Nanobody mutations against a stress-response A/B barrel protein

How does a binder grip a surface that water already solvates well? The site on this bacterial stress-response A/B barrel domain-containing protein mixes charged and nonpolar side chains across helices and a strand. Covering the nonpolar parts is generally favorable, but burying a polar group costs hydrogen bonds that the binder must replace.

Target sequence: MIKHVVMWEFKDQAAGNTKEENIELAAEKLCSLKDLVEQIKFLEVGKNINQSGAAYELVLITEFESSADLDQYQIHPEHEKVKTFIGEVAAKRVLVDYEK

Starting nanobody (VHH): DVQLVESGGGLVQAGGSLRLSCAASGFTFHRYFMYWGRQAPGKGREWVSGISWNGRNTAYASSVKGRFTISRDNAKNTLYLQMNNLKPEDTALYYCVKLVIERDGNTLRVNAPNYWGQGTQVTVSS

The predicted pose of the binder on its target:
């Protein structure tokens, strides 16, 4: 199993929305991918509860059966639509991929 | 049992308009995010537009932004999609979708298949 973990910080305002609105929209769009991308075996989205300046604001945790399935996810048209939206509203993005 | 019943589809000329409705039952509608999906012949399922539980936040696929408007009436347990300036590429079976999100504090987890309605056909002729 491959774990794909992504975290974002968001802009204060973008796409005509507040930061909080964009976090909620991103979370909803990310959750919808479970139905649209067959390779996703597990999907969880978490909103940050830490008040420190080191904290990111949203996390995606996904699992795939193989690195090939992760590659299929990353080029999937529905993933590209979500990536485009998040790219407009996010300020920073980091990720860790690891094998379980 | 969750039921999602779409209506309002049909045959329309390019440039025309349709309004889709989804009657929801079997769950507490105002507690859930909803979206419209579609599937064109020979293609995979596609996300079209989504709306937050209270209706204040909406999102659209780039291919429909500015032409489609999603809304909901929580008192009537109904989801809507207003489709204007329809194009032949909008031809598809349109589905109302309820996300099965388990909420544990600030964590959203998708642990079960989402619920999809039976769909309503939209056909746009040129």
């Amino acid at each position: 199993m491959i774990k794909h973990v992504v975290m974002w910080e968001f802009k204060d305002q973008a796409a005509g929305n507040t930061k909080e609105e964009n976090i909620e929209l991103a979370a909803e769009k990310l959750c919808s991918l479970k139905d649209l991308v067959e390779q996703i075996k597990f999907l969880e989205v978490g909103k940050n509860i830490n008040q420190s300046g080191a904290a990111y604001e949203l996390v995606l945790i996904t699992e795939f059966e193989s690195s090939a399935d992760l590659d299929q996810y990353q080029i999937h048209p529905e993933h590209e639509k979500v990536k485009t939206f998040i790219g407009e509203v996010a300020a920073k993005r980091v990720l860790v991929d690891y094998e379980k | 049992d969750v039921q999602l019943v779409e209506s309002g589809g049909g045959l329309v000329q390019a440039g025309g308009s349709l309004r889709l409705s989804c009657a929801a039952s079997g769950f507490t509608f105002h507690r859930y995010f909803m979206y419209w999906g579609r599937q064109a012949p020979g293609k995979g399922r596609e996300w079209v537009s989504g709306i937050s539980w209270n209706g204040r936040n909406t999102a659209y696929a780039s291919s429909v932004k500015g032409r489609f408007t999603i809304s909901r009436d929580n008192a009537k347990n109904t989801l809507y999609l207003q489709m204007n300036n329809l194009k032949p590429e909008d031809t598809a079976l349109y589905y109302c979708v309820k996300l099965v999100i388990e909420r544990d504090g600030n964590t959203l987890r998708v642990n079960a298949p989402n619920y999809w309605g039976q769909g309503t056909q939209v056909t746009v002729s040129s």

Every structure and outcome here comes from computational prediction, with no binding measured. Residues are numbered sequentially along each chain, not by an antibody scheme, and all mutations are in the binder.

1. Basically, combining F33Y, G50A, L99Y and R109K pushes predicted binding downward from the start. Binder Phe33 originally rests against target Glu24 and Glu28, Gly50 and Leu99 graze the same helix, and Arg109 forms a salt bridge with target Glu44. The variant cannot be placed reliably. Added bulk may crowd the helix, but no single mutation can be blamed.

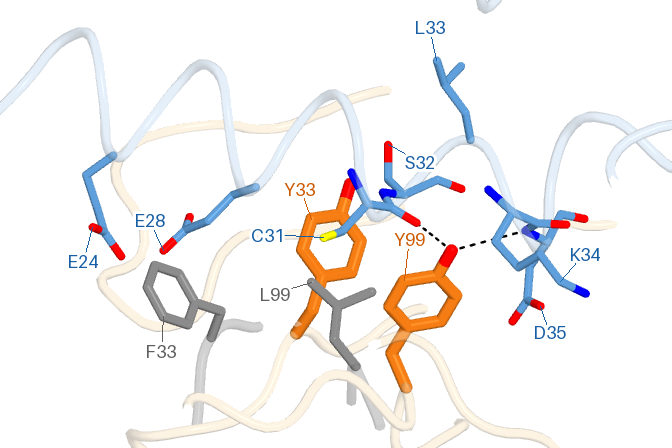
L99Y and F33Y near target Glu24, Glu28, Ser32 and Asp35, with old side chains gray, new ones orange and target residues blue. In every panel, a dashed line is a polar contact in that particular model; the discussion ignores those that don't recur across predictions.

2. Here is the call for I51V, I101V, L108H and R109Y: predicted binding is down. In the starting binder, Ile101 and Leu108 cover target Cys31, and the Ile51 backbone hydrogen-bonds to target Glu28. No dependable arrangement emerges for the variant. Poorer nonpolar packing and loss of the Arg109 charge are both plausible causes.

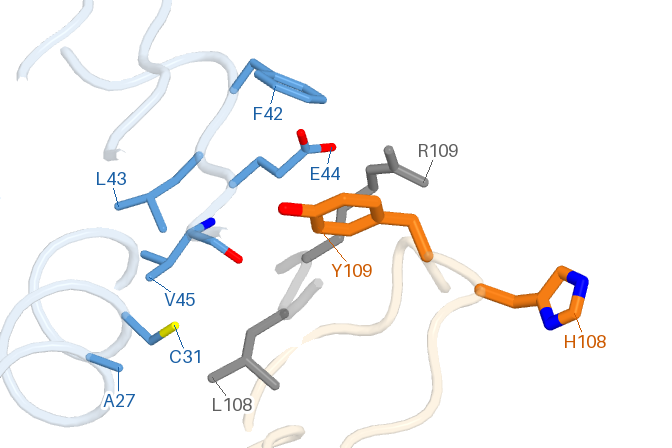
R109Y and L108H, overlaid on the earlier design's pose, near target Cys31, Glu44 and Val45.

3. The predicted effect of N57L on binding is positive. In CDR2, Asn57 lies against target Glu21 and Leu25; leucine keeps both and reaches Glu24. A nonpolar side chain probably suits Leu25 and the glutamates' carbon stems better than an amide does. Although binder Tyr35 loses its hydrogen bond to target Asp35, N57L is carried forward.

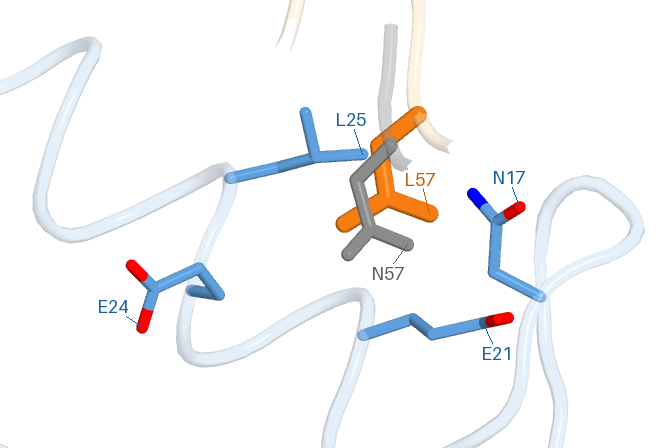
N57L beside target Glu21, Glu24 and Leu25.

4. Following N114G, the complex with the target is predicted to be far more stable. Asn114 in CDR3 presses against target Asp35, whereas glycine hydrogen-bonds to it through the backbone. Removing the side chain may let the main chain approach the carboxylate. Binder Leu57 loses contact with target Glu24, yet N114G joins N57L in the best design so far.

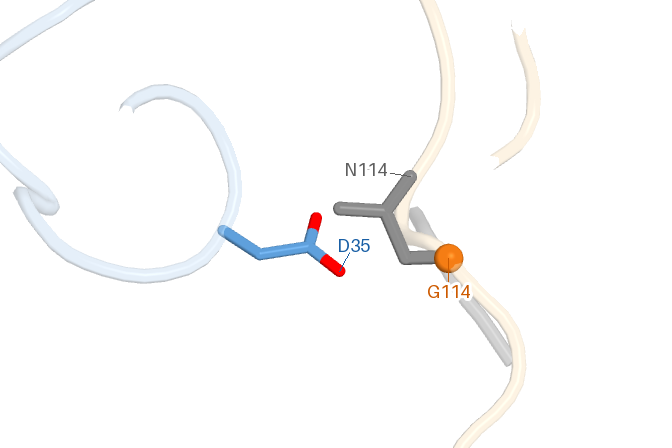
N114G beside target Asp35.

5. All told, the V100A, N106G, N111V and A112G variant is expected to bind about as well as the best design so far, and is not kept. Gly106 gives up packing against target Lys47 and Ile49 but preserves the backbone hydrogen bond with Lys47, suggesting that the asparagine side chain is dispensable. The other mutated CDR3 positions have little or no contact to lose.

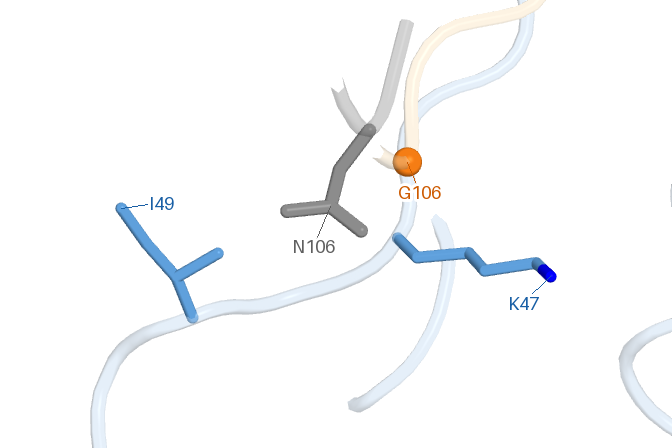
N106G beside target Lys47 and Ile49.

6. R31D likely leaves complex formation essentially unaffected in the model. Neither arginine nor aspartate at this CDR1 position holds a lasting target contact, which may explain why charge reversal matters so little. The variant is set aside.

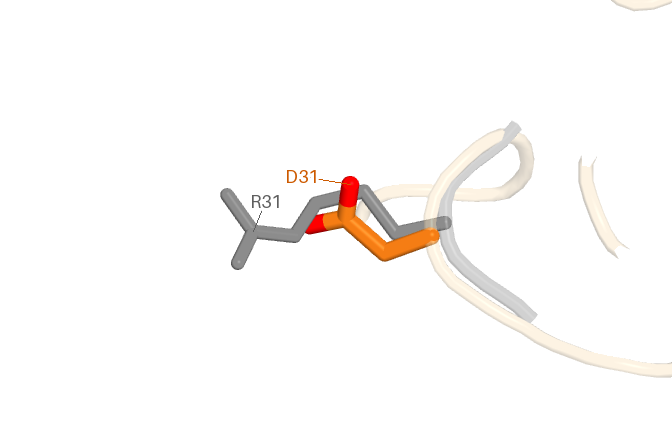
R31D, with no target residue near enough to draw.

7. Basically, combining L57M, N106Y, L108H and R109K pushes predicted binding sharply downward. Binder Met57 trades target Leu25 for Glu24, Lys109 touches target Glu44 without the former salt bridge, and binder Thr107 loses Glu44. The backbone bonds to the target strand survive, but polar His108 now sits against target Cys31. Any of these changes could contribute.

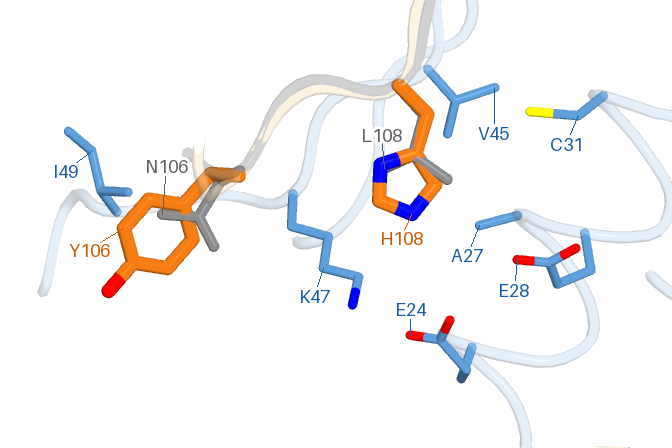
L108H and N106Y near target Cys31, Val45, Lys47 and Ile49.

8. Here is the call for L108N: predicted binding is far down. Leu108 in CDR3 covers target Cys31 while its backbone pairs with target Val45. With asparagine, the model finds no convincing complex. The side chains are roughly similar in size, so the likely problem is an amide in a place that favors hydrocarbon.

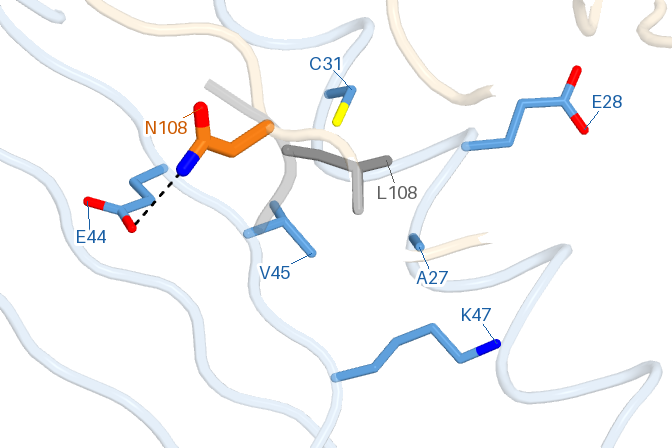
L108N near target Ala27, Cys31 and Val45.

9. The computed effect of L108M on binding is roughly neutral. Methionine retains the contact with target Cys31 and the backbone bond to Val45, and also reaches Ala27. Set beside the asparagine result, this suggests that nonpolar character matters more than leucine's exact shape. Leu108 stays.

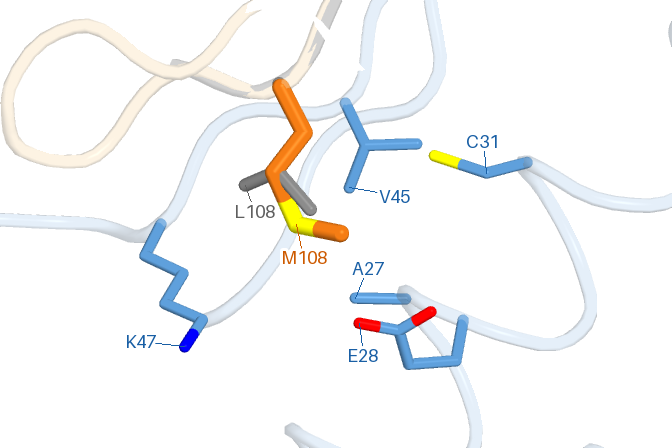
L108M near target Ala27, Cys31 and Val45.

10. Following Y35N, I101V, N106H and P113L, the modelled complex is much less stable. Binder Asn35 loses the hydrogen bond that tyrosine makes to target Glu28, and Val101 no longer holds target Cys31. His106 preserves the old contacts, while Leu113 leans on target Asp35. The shortened side chains are reasonable suspects, though neither is tested alone.

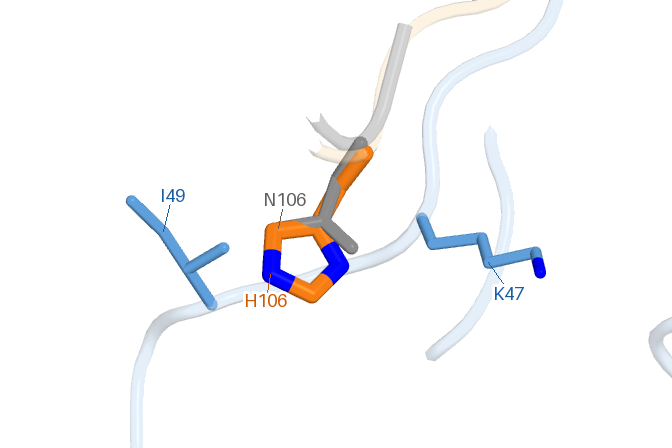
N106H beside target Lys47 and Ile49.

11. All told, the F33W, Y35L, L99M and N111P variant is predicted to bind about the same, and is not kept. Trp33 in CDR1 retains phenylalanine's contacts, adding target Leu25 and a hydrogen bond to Glu24. Binder Leu35 loses the bond to target Glu28, Met99 exchanges target Cys31 for Asp35, and Pro111 makes no lasting contact. Gains and losses may cancel.

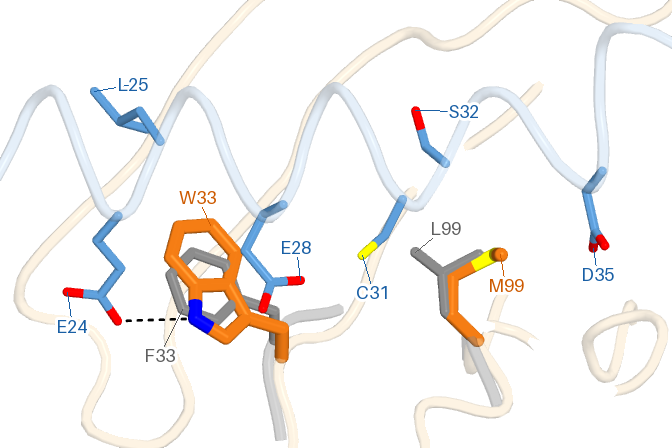
F33W and L99M near target Glu24, Leu25, Glu28, Ser32 and Asp35.

12. Combining F33L, L57V, L99V and V110I likely disfavors complex formation, by a large predicted margin. Binder Phe33, Leu57 and Leu99 line the target helix, while Val110 meets target Cys31 and Lys34 and pairs with the Leu43 backbone. The variant has no trustworthy placement, so thinner helix coverage and crowding at position 110 remain conjectures.

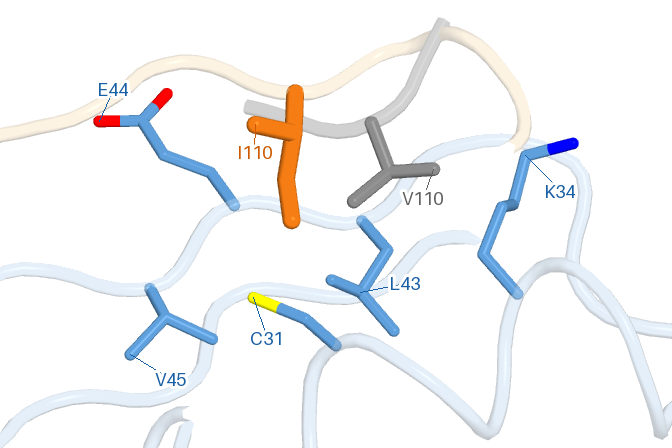
V110I near target Cys31, Lys34 and Leu43.

13. Basically, F33I pushes predicted binding steeply downward. The Phe33 ring lies against target Glu24 and Glu28, and replacing it is enough to leave the binding geometry uncertain. A flat ring may cover the glutamate stems better than a branched chain, consistent with the tolerated tryptophan in variant 11.

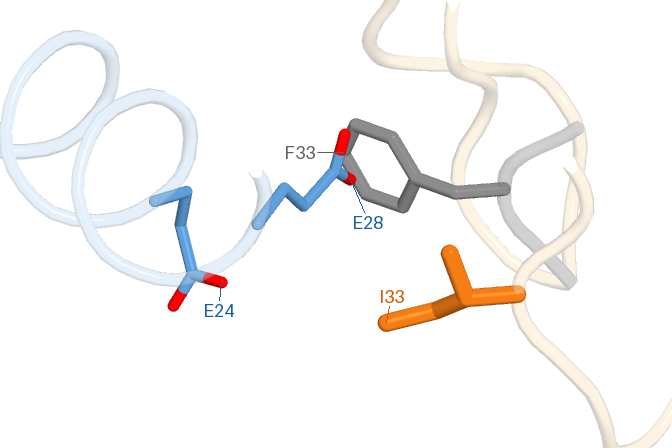
F33I beside target Glu24 and Glu28.

14. Here is the call for F33Y, N106I, R109P and G114R: predicted binding is down heavily. There is no reliable complex to inspect. Proline cannot replace the salt bridge from binder Arg109 to target Glu44 and may distort CDR3, while Arg114 may obstruct the backbone's approach to target Asp35. The contributions of Tyr33 and Ile106 cannot be separated from these.

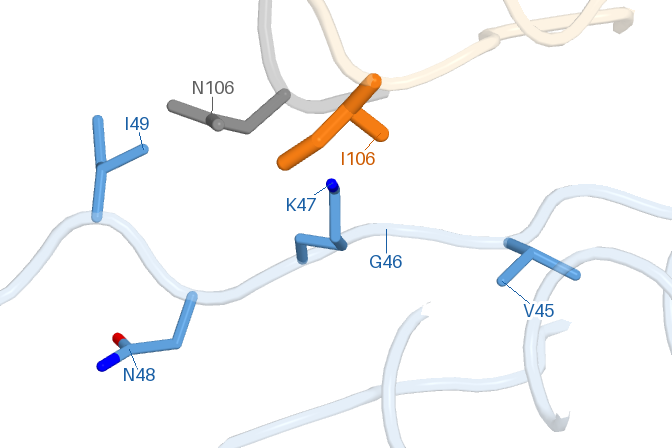
N106I near target Val45, Lys47 and Ile49.

15. The predicted effect of N106G, L108I, A112S and G114N on binding is strongly negative. Binder Gly106 loses its backbone bond to target Lys47, Ile108 keeps leucine's contacts, and Ser112 holds none. Asn114 hydrogen-bonds to target Asp35, but no longer through its backbone. Reversing the gain of variant 4 probably contributes, as may the looser strand pairing.

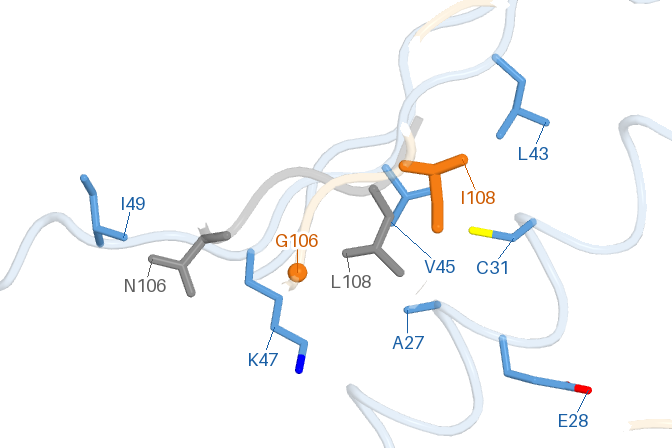
L108I and N106G near target Cys31, Val45 and Lys47.

16. Following R31D, W53A, N106G and N111V, the complex is predicted to be more stable. Binder Gly106 keeps its backbone bond to target Lys47, while Asp31, Ala53 and Val111 make no persistent contact. Elsewhere, binder Leu57 regains target Glu24, Ala59 meets target Leu25, and Tyr35 trades its bond to target Glu28 for contact with Ser32. CDR2 may settle closer, but the mutated residues' own contacts do not explain the gain. Only W53A is new, yet it is not tested alone. All four mutations are carried forward.

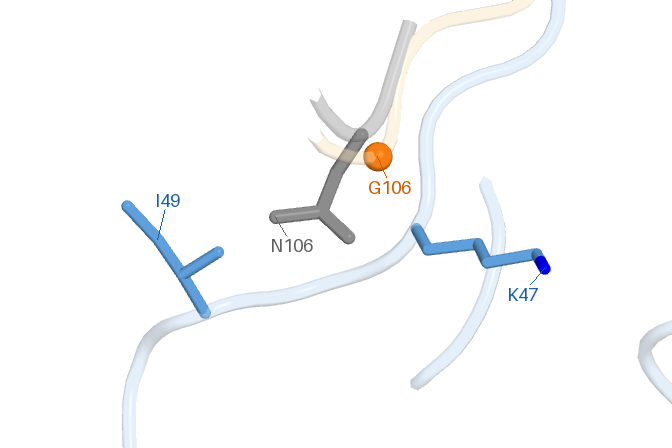
N106G near target Lys47 and Ile49.

17. All told, the A112G variant is expected to bind much like the best design so far. Either residue at this CDR3 position only brushes target Asp35, so the methyl group probably matters little. A new contact between binder Glu46 and target Glu78 brings no evident benefit, and Ala112 stays.

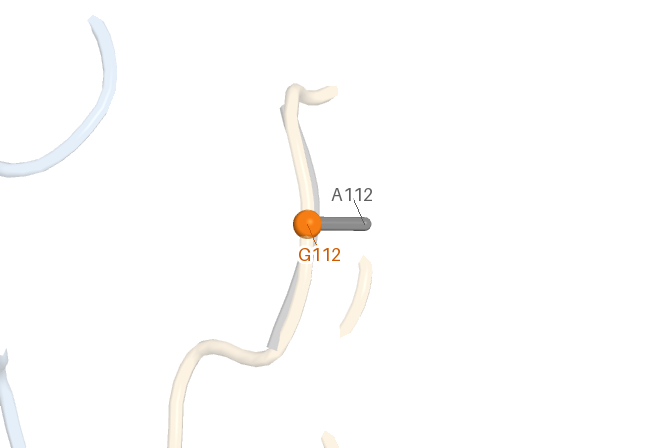
A112G, with no target residue near enough to draw.

The overall best design is variant 16, carrying R31D, W53A, N57L, N106G, N111V and N114G. It is predicted to bind far better than the start, with a confidently modelled interface.

Final sequence: DVQLVESGGGLVQAGGSLRLSCAASGFTFHDYFMYWGRQAPGKGREWVSGISANGRLTAYASSVKGRFTISRDNAKNTLYLQMNNLKPEDTALYYCVKLVIERDGGTLRVVAPGYWGQGTQVTVSS

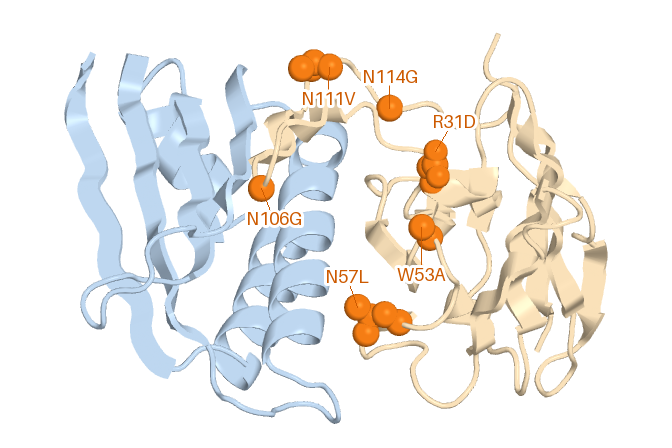
The whole final complex, with the target pale blue, the binder pale orange and side chains that differ from the start as orange spheres.

Along the target helix, the predictions favor an aromatic ring at binder position 33 against target Glu28, and leucine at 57 against target Glu21, Glu24 and Leu25. Phenylalanine is best supported at 33; tryptophan appears tolerated, while tyrosine occurs only in combinations that fare worse. Binder Leu99, Ile101, Leu108 and Val110 form a nonpolar cluster around target Cys31, with methionine acceptable at 108. Glycine is favored at 114, where its backbone joins binder Trp116 in hydrogen-bonding to target Asp35.

Along the strand, the predictions favor backbone pairing of binder positions 106, 108 and 110 with target Lys47, Val45 and Leu43, with binder Arg109 bridging to target Glu44. They argue most directly against asparagine at 108, isoleucine at 33 and a return to asparagine at 57 or 114. Shortening Ile101 or replacing Arg109 also looks risky, though that evidence comes only from combined mutations.